# Design review: a nanobody against a Methylococcaceae phage tail protein

The nanobody covers a surface of this Methylococcaceae phage tail protein that is built mostly from strands. Methionine, leucine, valine and isoleucine side chains lie there alongside charged and polar ones.

Target sequence: MTASNQVTGRAKVNAGELGELATEKGATFTEGGDKRNEKPADNGRTYFSKETESPALSIKVLSLPGISEKKLRAIEGATVLFEADNGKRWMLVNAFTKTAKLNVADGAYDVEMSCEIVEEM

Starting nanobody: DVQLVESGGGLVNPGGSLRLSCAASGRTFSILIVGWFRQAPGKEREFVVAIFKDGMTYDAVSLEGRFTISRDNAKNTVYLQINSLRPEDTAVYYCASILKYPRGRLRLGEDVDYWGQGTLVTVSS

Here is the predicted structure of the unmutated complex.
């Protein structure tokens, strides 16, 4: 899977009643947006279809007391301030969990999130 | 329940500088984001800059870094330093406060809970 425009950085995640999540460095973020898919035709013409990619954020959340997979999966309405290693920054508004899985070897949860709005800061 | 009072506007020559103040009163500990917007005559209100409670700032890229936001927590006051003023900066400048992380677009003012009355900045030609 190739993630066009994926960047690595640090995410500060405010998850409402859970507060700020304790995250590891090395979060990744893909802004999303429209992409075009080519559809060749037998008449020698190429057609396009459009597909909207959702914003995607991957983080590791430390498995501290009070954190559980159930609580992480329930996150919605979160706010994320993401700073890429190159200094660019985004605010992810109304972020929500898509998946959360405990990784026992790491002592952390692998959490995938999306959001309703992305604003470049 | 929060009141915002802007000050520091006035008439300045091109190339000059001004510092605007936004003094907050009421439930000021609840304020998460303070922002500055401006509205030039005949134009839509536009976003200028904001500062979050944790100190992070969010700038409108088109302003070329001429606008700097800062705050003095002891005085519950946020400042907007405007440098290298141009005639197109002529506008009423509004302070805005937001008590919760936004659910809409901050640049459009969609989640502003309280607005100040505005302070006029005029840059002569």
């Amino acid at each position: 899977m190739t993630a066009s425009n994926q960047v690595t950085g640090r995410a500060k995640v405010n998850a409402g009643e859970l507060g700020e999540l304790a995250t590891e460095k090395g979060a990744t973020f893909t802004e999303g947006g429209d992409k075009r898919n080519e559809k060749p035709a037998d008449n020698g013409r190429t057609y396009f279809s459009k597909e909207t990619e959702s914003p995607a954020l991957s983080i590791k959340v430390l498995s501290l007391p009070g954190i559980s997979e159930k609580k992480l999966r329930a996150i919605e309405g979160a706010t994320v301030l993401f700073e890429a290693d190159n200094g660019k920054r985004w605010m992810l508004v109304n972020a929500f969990t898509k998946t959360a899985k405990l990784n026992v070897a790491d002592g952390a949860y692998d959490v995938e999130m999306s959001c309703e709005i992305v604003e470049e800061m | 329940d929060v009141q915002l009072v802007e000050s520091g506007g006035g008439l300045v020559n091109p190339g000059g500088s001004l510092r605007l103040s936004c003094a907050a009163s009421g439930r000021t500990f609840s304020i998460l984001i303070v922002g500055w917007f401006r509205q030039a005559p005949g134009k839509e209100r536009e976003f200028v800059v904001a500062i979050f409670k944790d100190g992070m700032t969010y700038d409108a890229v088109s302003l070329e870094g001429r606008f700097t936001i800062s705050r003095d927590n002891a005085k519950n006051t946020v400042y907007l330093q405007i440098n290298s003023l141009r005639p197109e900066d002529t506008a009423v400048y509004y302070c805005a406060s937001i008590l919760k992380y936004p659910r809409g677009r901050l640049r459009l003012g969609e989640d502003v809970d309280y607005w100040g009355q505005g302070t006029l900045v005029t840059v002569s030609s």

At the start, binder CDR2 residues F52, M56 and Y58 cover a patch formed by target L81, M91 and M121, and binder D54 forms a salt bridge with target K12. In CDR3, binder L106 and R107 make backbone hydrogen bonds to target E119. Numbering is sequential along each chain and follows no antibody scheme.

Every structure here is a prediction, and each verdict on binding is computed from those models rather than measured.

## 1. P102S

The CDR3 mutation P102S is computed to be unfavorable, so the starting design stays as the current lead. The proline only grazes target T79 and V93, and the serine variant cannot be placed reliably. With so little contact at stake, proline may matter mainly because its ring restrains the loop.

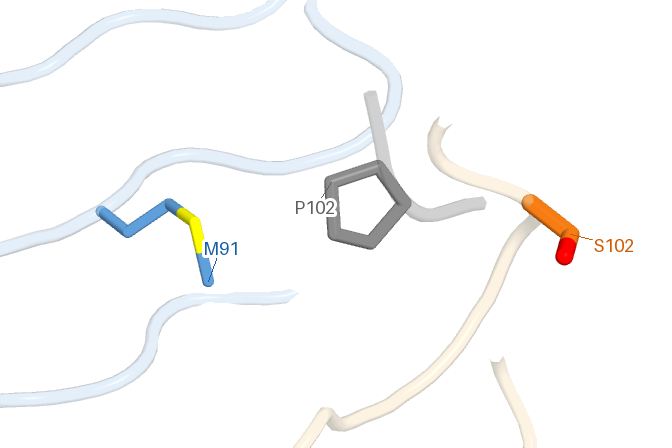
P102S near target M91, with the variant laid onto the earlier pose, the old side chain in gray, the new one in orange and the target in blue. Throughout, dashed lines are the polar contacts of just the one model drawn; the text follows the consensus of the predictions, so the two can differ.

## 2. M56E, R105N and R107N

With M56E in CDR2 and R105N and R107N in CDR3, predicted affinity decreases, and none is kept. In the lead, binder M56 rests on target L81, binder R105 on target I117, and binder R107 on target E119. The variant's pose is uncertain. A charge beside leucine or the shorter reach of asparagine could be responsible, but the effects cannot be separated.

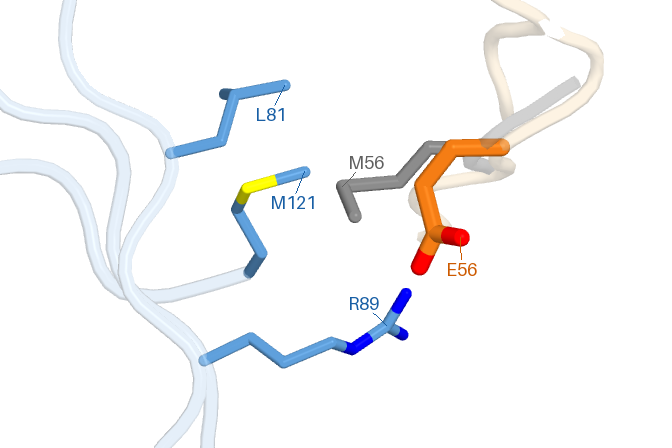
M56E overlaid on the earlier pose, with target L81, R89 and M121.

## 3. D54G, L106I and R107L

Combining D54G in CDR2 with L106I and R107L in CDR3 is predicted to improve binding, and all three enter the current lead. Glycine gives up the salt bridge to target K12. Binder I106 touches target V93 as well as M91, while binder L107 lies against target E119 and adds M121, a good nonpolar partner for leucine. Both keep their backbone hydrogen bonds to target E119, and binder F52 gains contact with target N14. This step alone cannot assign the credit.

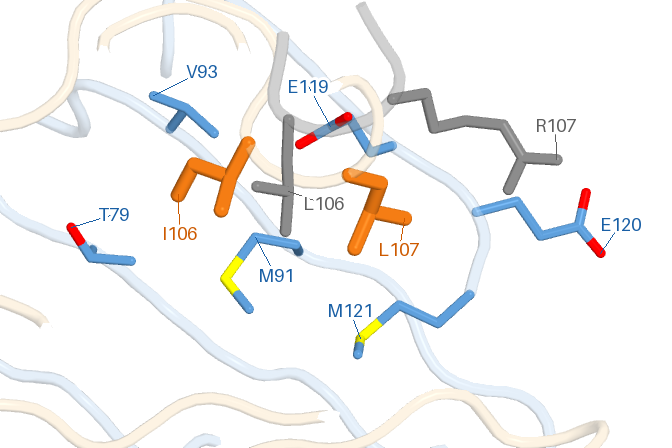
R107L and L106I among target T79, M91, V93, E119, E120 and M121.

## 4. I106L

I106L restores the original leucine, and the modelled interface improves, so the reversion is carried forward. Contact with target V93 disappears, while packing against target M91 and the backbone bond to target E119 persist. Leucine branches farther from the backbone than isoleucine and may fit better here. The previous gain therefore probably came from one or both of the other mutations.

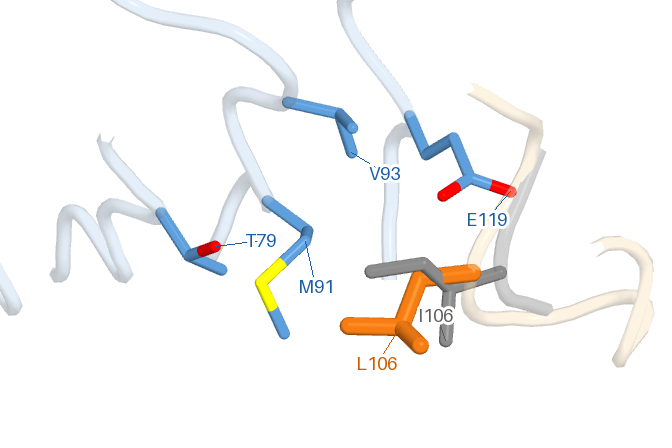
I106L beside target T79, M91, V93 and E119.

## 5. L107R

Predicted affinity decreases sharply with the reversion L107R, and leucine stays. In the lead, binder L107 nestles against target M91, E119 and M121, whereas the arginine variant has no dependable pose. Despite the nearby glutamate, the methionines seem to favor a nonpolar partner. Arginine did fit in the starting design, which still had D54, so its cost may depend on the rest of the binder.

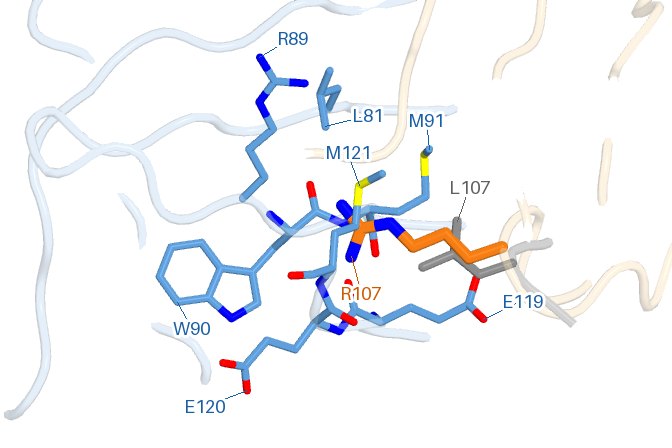
L107R superimposed on the earlier pose, with target residues including M91, E119 and M121.

## 6. G104F

G104F in CDR3 is computed to be favorable and joins the current lead. Like the glycine, the phenylalanine only brushes target V93, I117 and E119. Meanwhile, binder Y58 loses its packing against target L81, and binder R105 against target E119. The contacts do not explain the gain, though replacing a flexible glycine might steady the loop.

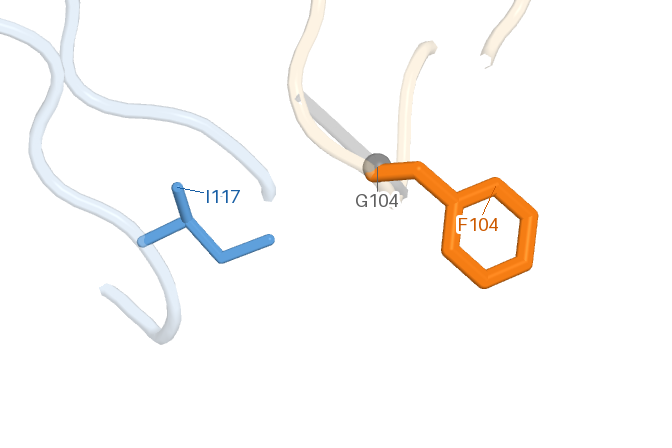
G104F next to target I117.

## 7. M56I, D59Y and L106Y

When M56I and D59Y in CDR2 accompany L106Y in CDR3, the modelled interface deteriorates greatly, and the lead is unchanged. Binder M56 by now lies against target K12 and E20. Binder D59 holds target R89 through a salt bridge and a backbone hydrogen bond, and binder L106 sits on target M91.

The variant yields no trustworthy placement. Tyrosine at 59 removes the charge that pairs with arginine, and the other mutations reshape packing side chains, so any of them could contribute.

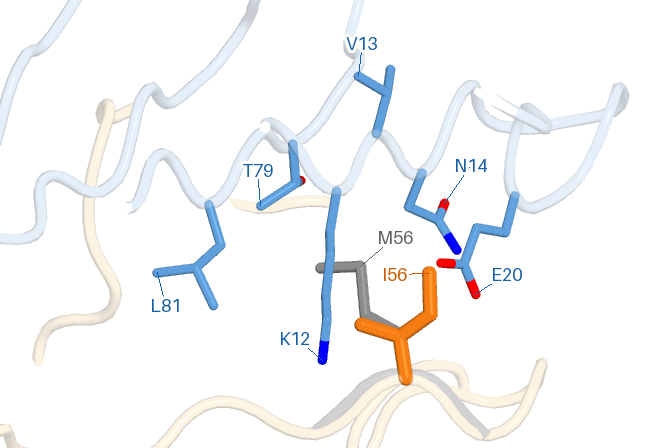
M56I laid onto the earlier pose, with target K12, V13, N14, E20, T79 and L81.

## 8. M56T

On its own, M56T is predicted to impair binding severely and is dropped. The nanobody adopts a different pose: where methionine met target K12 and E20, threonine instead hydrogen-bonds to target E119 and the backbone of target V118. The short, polar side chain probably cannot replace methionine's long, flexible packing surface. New hydrogen bonds need not signal progress when the whole binder has moved.

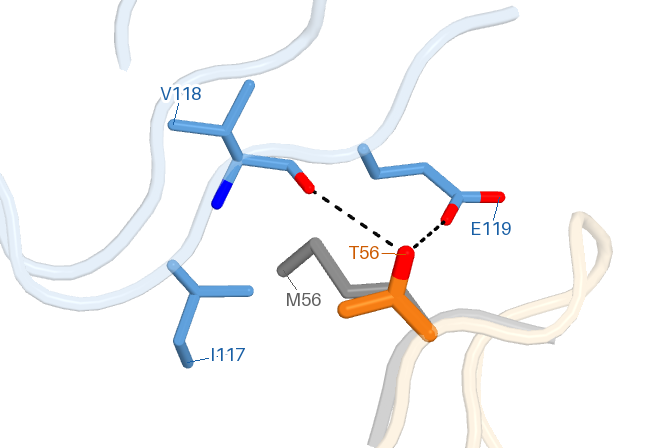
M56T with the old binder laid onto the new pose, near target I117, V118 and E119.

## 9. L106D

L106D is computed to be strongly unfavorable, so the lead keeps its leucine. That residue covers target M91 while making a backbone hydrogen bond to target E119. No reliable pose emerges with aspartate, which would plausibly both forfeit the nonpolar contact and bring a negative charge close to the glutamate.

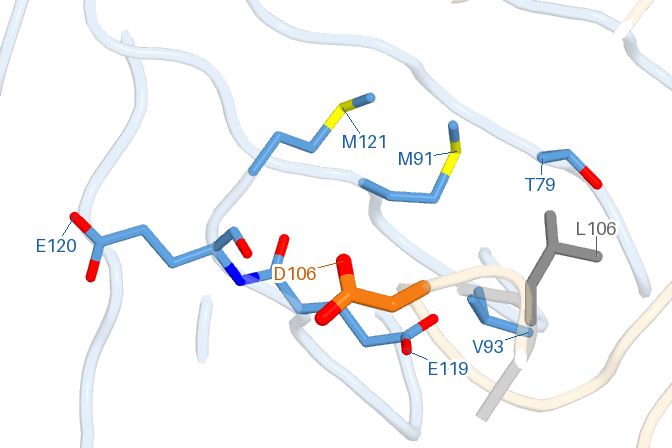
L106D overlaid on the earlier pose, with target residues including M91, V93 and E119.

## 10. Y101R

The CDR3 mutation Y101R brings a large decrease in predicted affinity and is not retained. The tyrosine lies against target G16, and the variant's position is unresolved. Glycine leaves the target backbone accessible to a flat ring, a fit that flexible, charged arginine may be unable to reproduce.

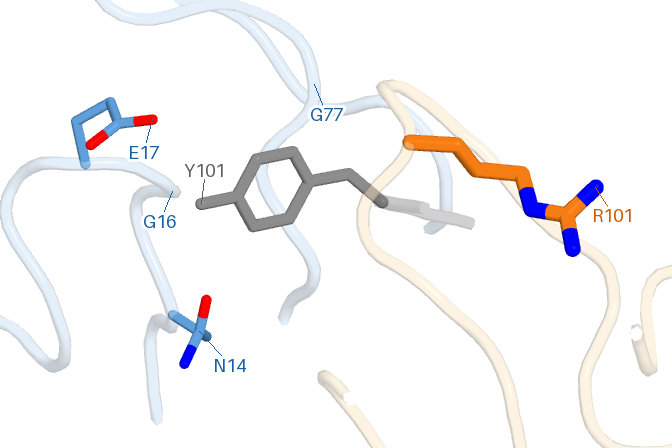
Y101R placed on the earlier pose, with target N14, G16, E17 and G77.

## 11. L107Y

With L107Y, the modelled interface deteriorates markedly, and the lead stands. Leucine contacts target E119 and M121 and makes a backbone hydrogen bond to the former. The tyrosine variant cannot be positioned with confidence. Its long, rigid ring and polar tip may be hard to accommodate while keeping that bond.

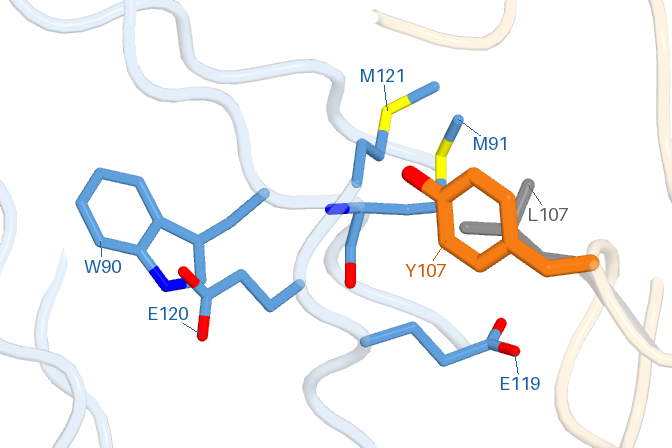
L107Y superimposed on the earlier pose, with target W90, M91, E119, E120 and M121.

## 12. T57Y

Predicted affinity increases with T57Y in CDR2, making this variant the current lead. Threonine and tyrosine alike have only glancing contact with target K12 and L81. The new interaction appears in CDR3, where binder Y101 gains a hydrogen bond to the backbone of target E17. The benefit may thus be indirect, through a small adjustment in how the loops sit.

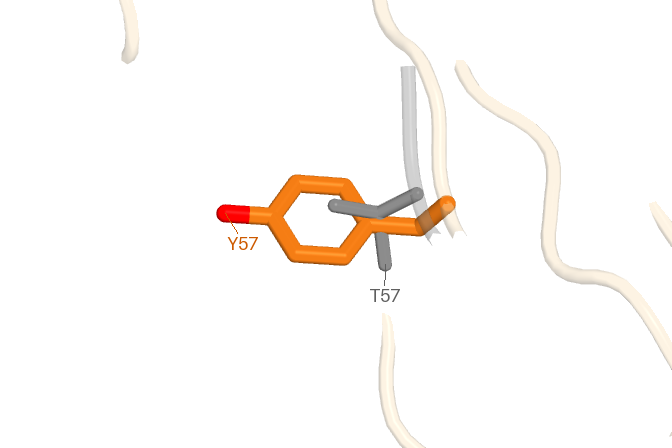
T57Y, with no target residue close enough to be drawn.

## 13. Y57D, Y101F and L107K

Together, Y57D, Y101F and L107K are predicted to impair binding greatly, and all are discarded. In the lead, binder Y57 skims target K12 and L81, binder Y101 engages target G16 and E17, and binder L107 meets target M91, E119 and M121. The variant's pose is in doubt. Phenylalanine lacks the hydroxyl that probably bonds to target E17, and lysine brings charge to the methionines, but no single mutation can be blamed.

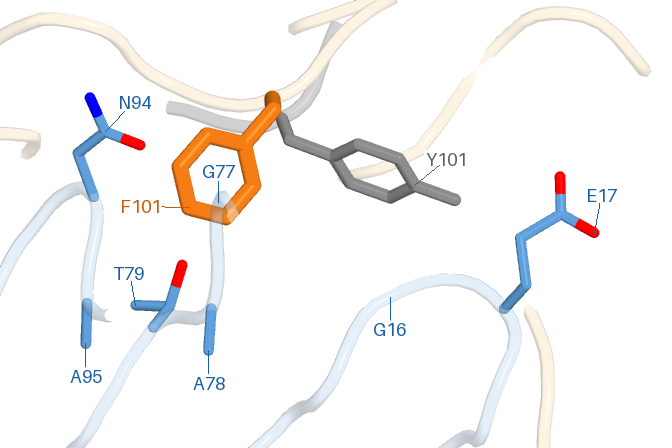
Y101F laid onto the earlier pose, with target residues including G16, E17 and G77.

## 14. R105K

R105K in CDR3 is computed to be highly unfavorable, and arginine remains. It makes only marginal contact with target I117 and E119, yet the lysine variant has no dependable placement. The contacts do not account for so large a loss. Since the charge is preserved, arginine's shape or hydrogen bonding may help support the loop.

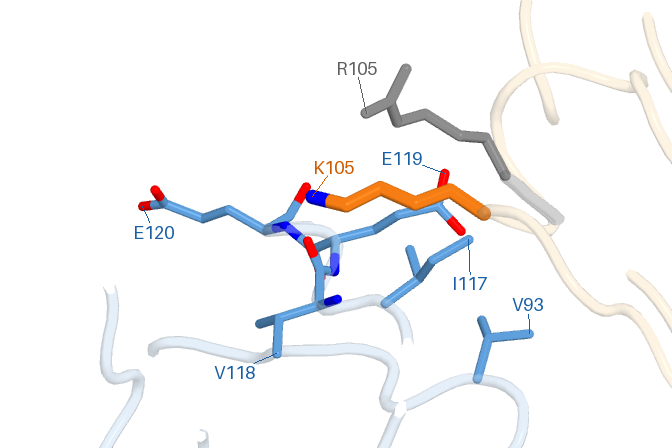
R105K overlaid on the earlier pose, with target V93, I117, V118, E119 and E120.

## 15. L107S

After L107S, predicted affinity decreases steeply, leaving the lead as it is. Serine is probably too small and polar to replace leucine against target M91, E119 and M121, and the modelled pose is unreliable. Taken with the arginine and tyrosine results, this suggests a preference for a medium-sized aliphatic side chain.

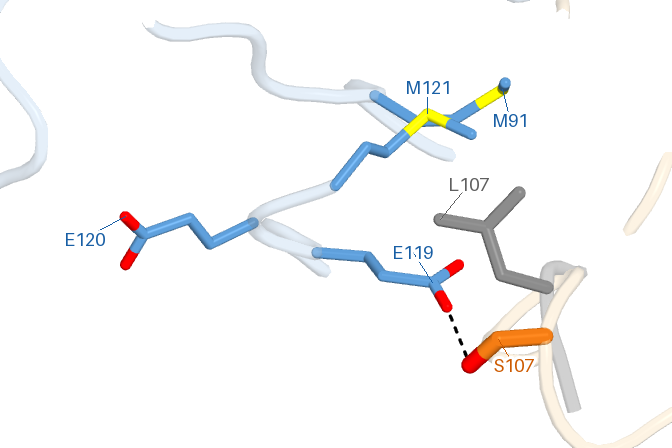
L107S beside target M91, E119, E120 and M121.

## 16. R103L

The modelled interface deteriorates substantially with R103L in CDR3, which is set aside. The arginine only lightly touches target V93, N94 and I117, and the leucine variant finds no convincing pose. Direct contacts leave this unexplained, although an effect on loop shape or charge is possible.

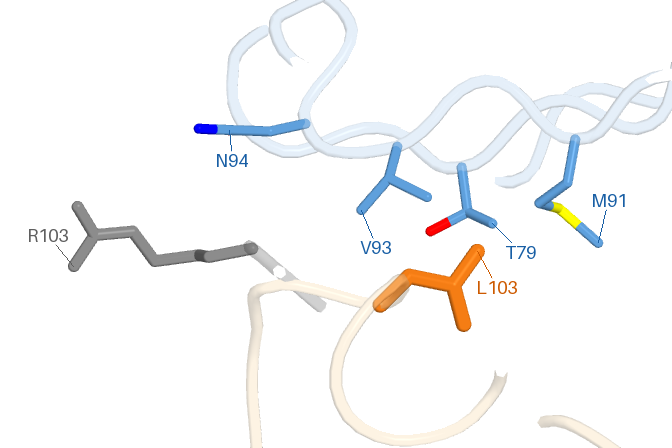
R103L placed on the earlier pose, with target T79, M91, V93 and N94.

## The resulting design

The best design is the lead from step 12, carrying D54G, T57Y, G104F and R107L. Its interface is modelled with confidence and is computed to be far more favorable than the starting one.

Final nanobody: DVQLVESGGGLVNPGGSLRLSCAASGRTFSILIVGWFRQAPGKEREFVVAIFKGGMYYDAVSLEGRFTISRDNAKNTVYLQINSLRPEDTAVYYCASILKYPRFRLLLGEDVDYWGQGTLVTVSS

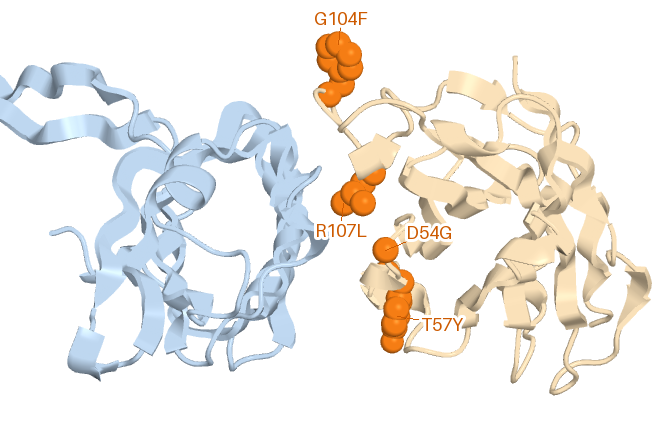
The whole final complex, with the target in pale blue, the binder in pale orange and the side chains that differ from the start as orange spheres.

## What this target wants from a binder

The predictions favor nonpolar cover for target M91 and M121, together with backbone hydrogen bonds to target E119. Leucines at binder positions 106 and 107 supply both, and binder Y58 adds a ring against target M91. Tyrosine is favored at binder 101, where it lies on target G16 and bonds to the backbone of target E17.

In CDR2, the long side chain of binder M56 spans target K12, N14 and E20. Binder F52 rests on target N14 and T79, acidic binder D59 pairs with target R89, and binder framework residue V61 meets target R89 and M121. These last three, like Y58, are never mutated alone, so their preferences are less certain.

The models also favor binder Y57, R103, F104 and R105, although all have little direct contact, so a residue at the margin should not be assumed free to change. They argue against aspartate or isoleucine at binder 106, charged, aromatic or small polar residues at 107, threonine at 56, arginine at 101 and serine in place of P102.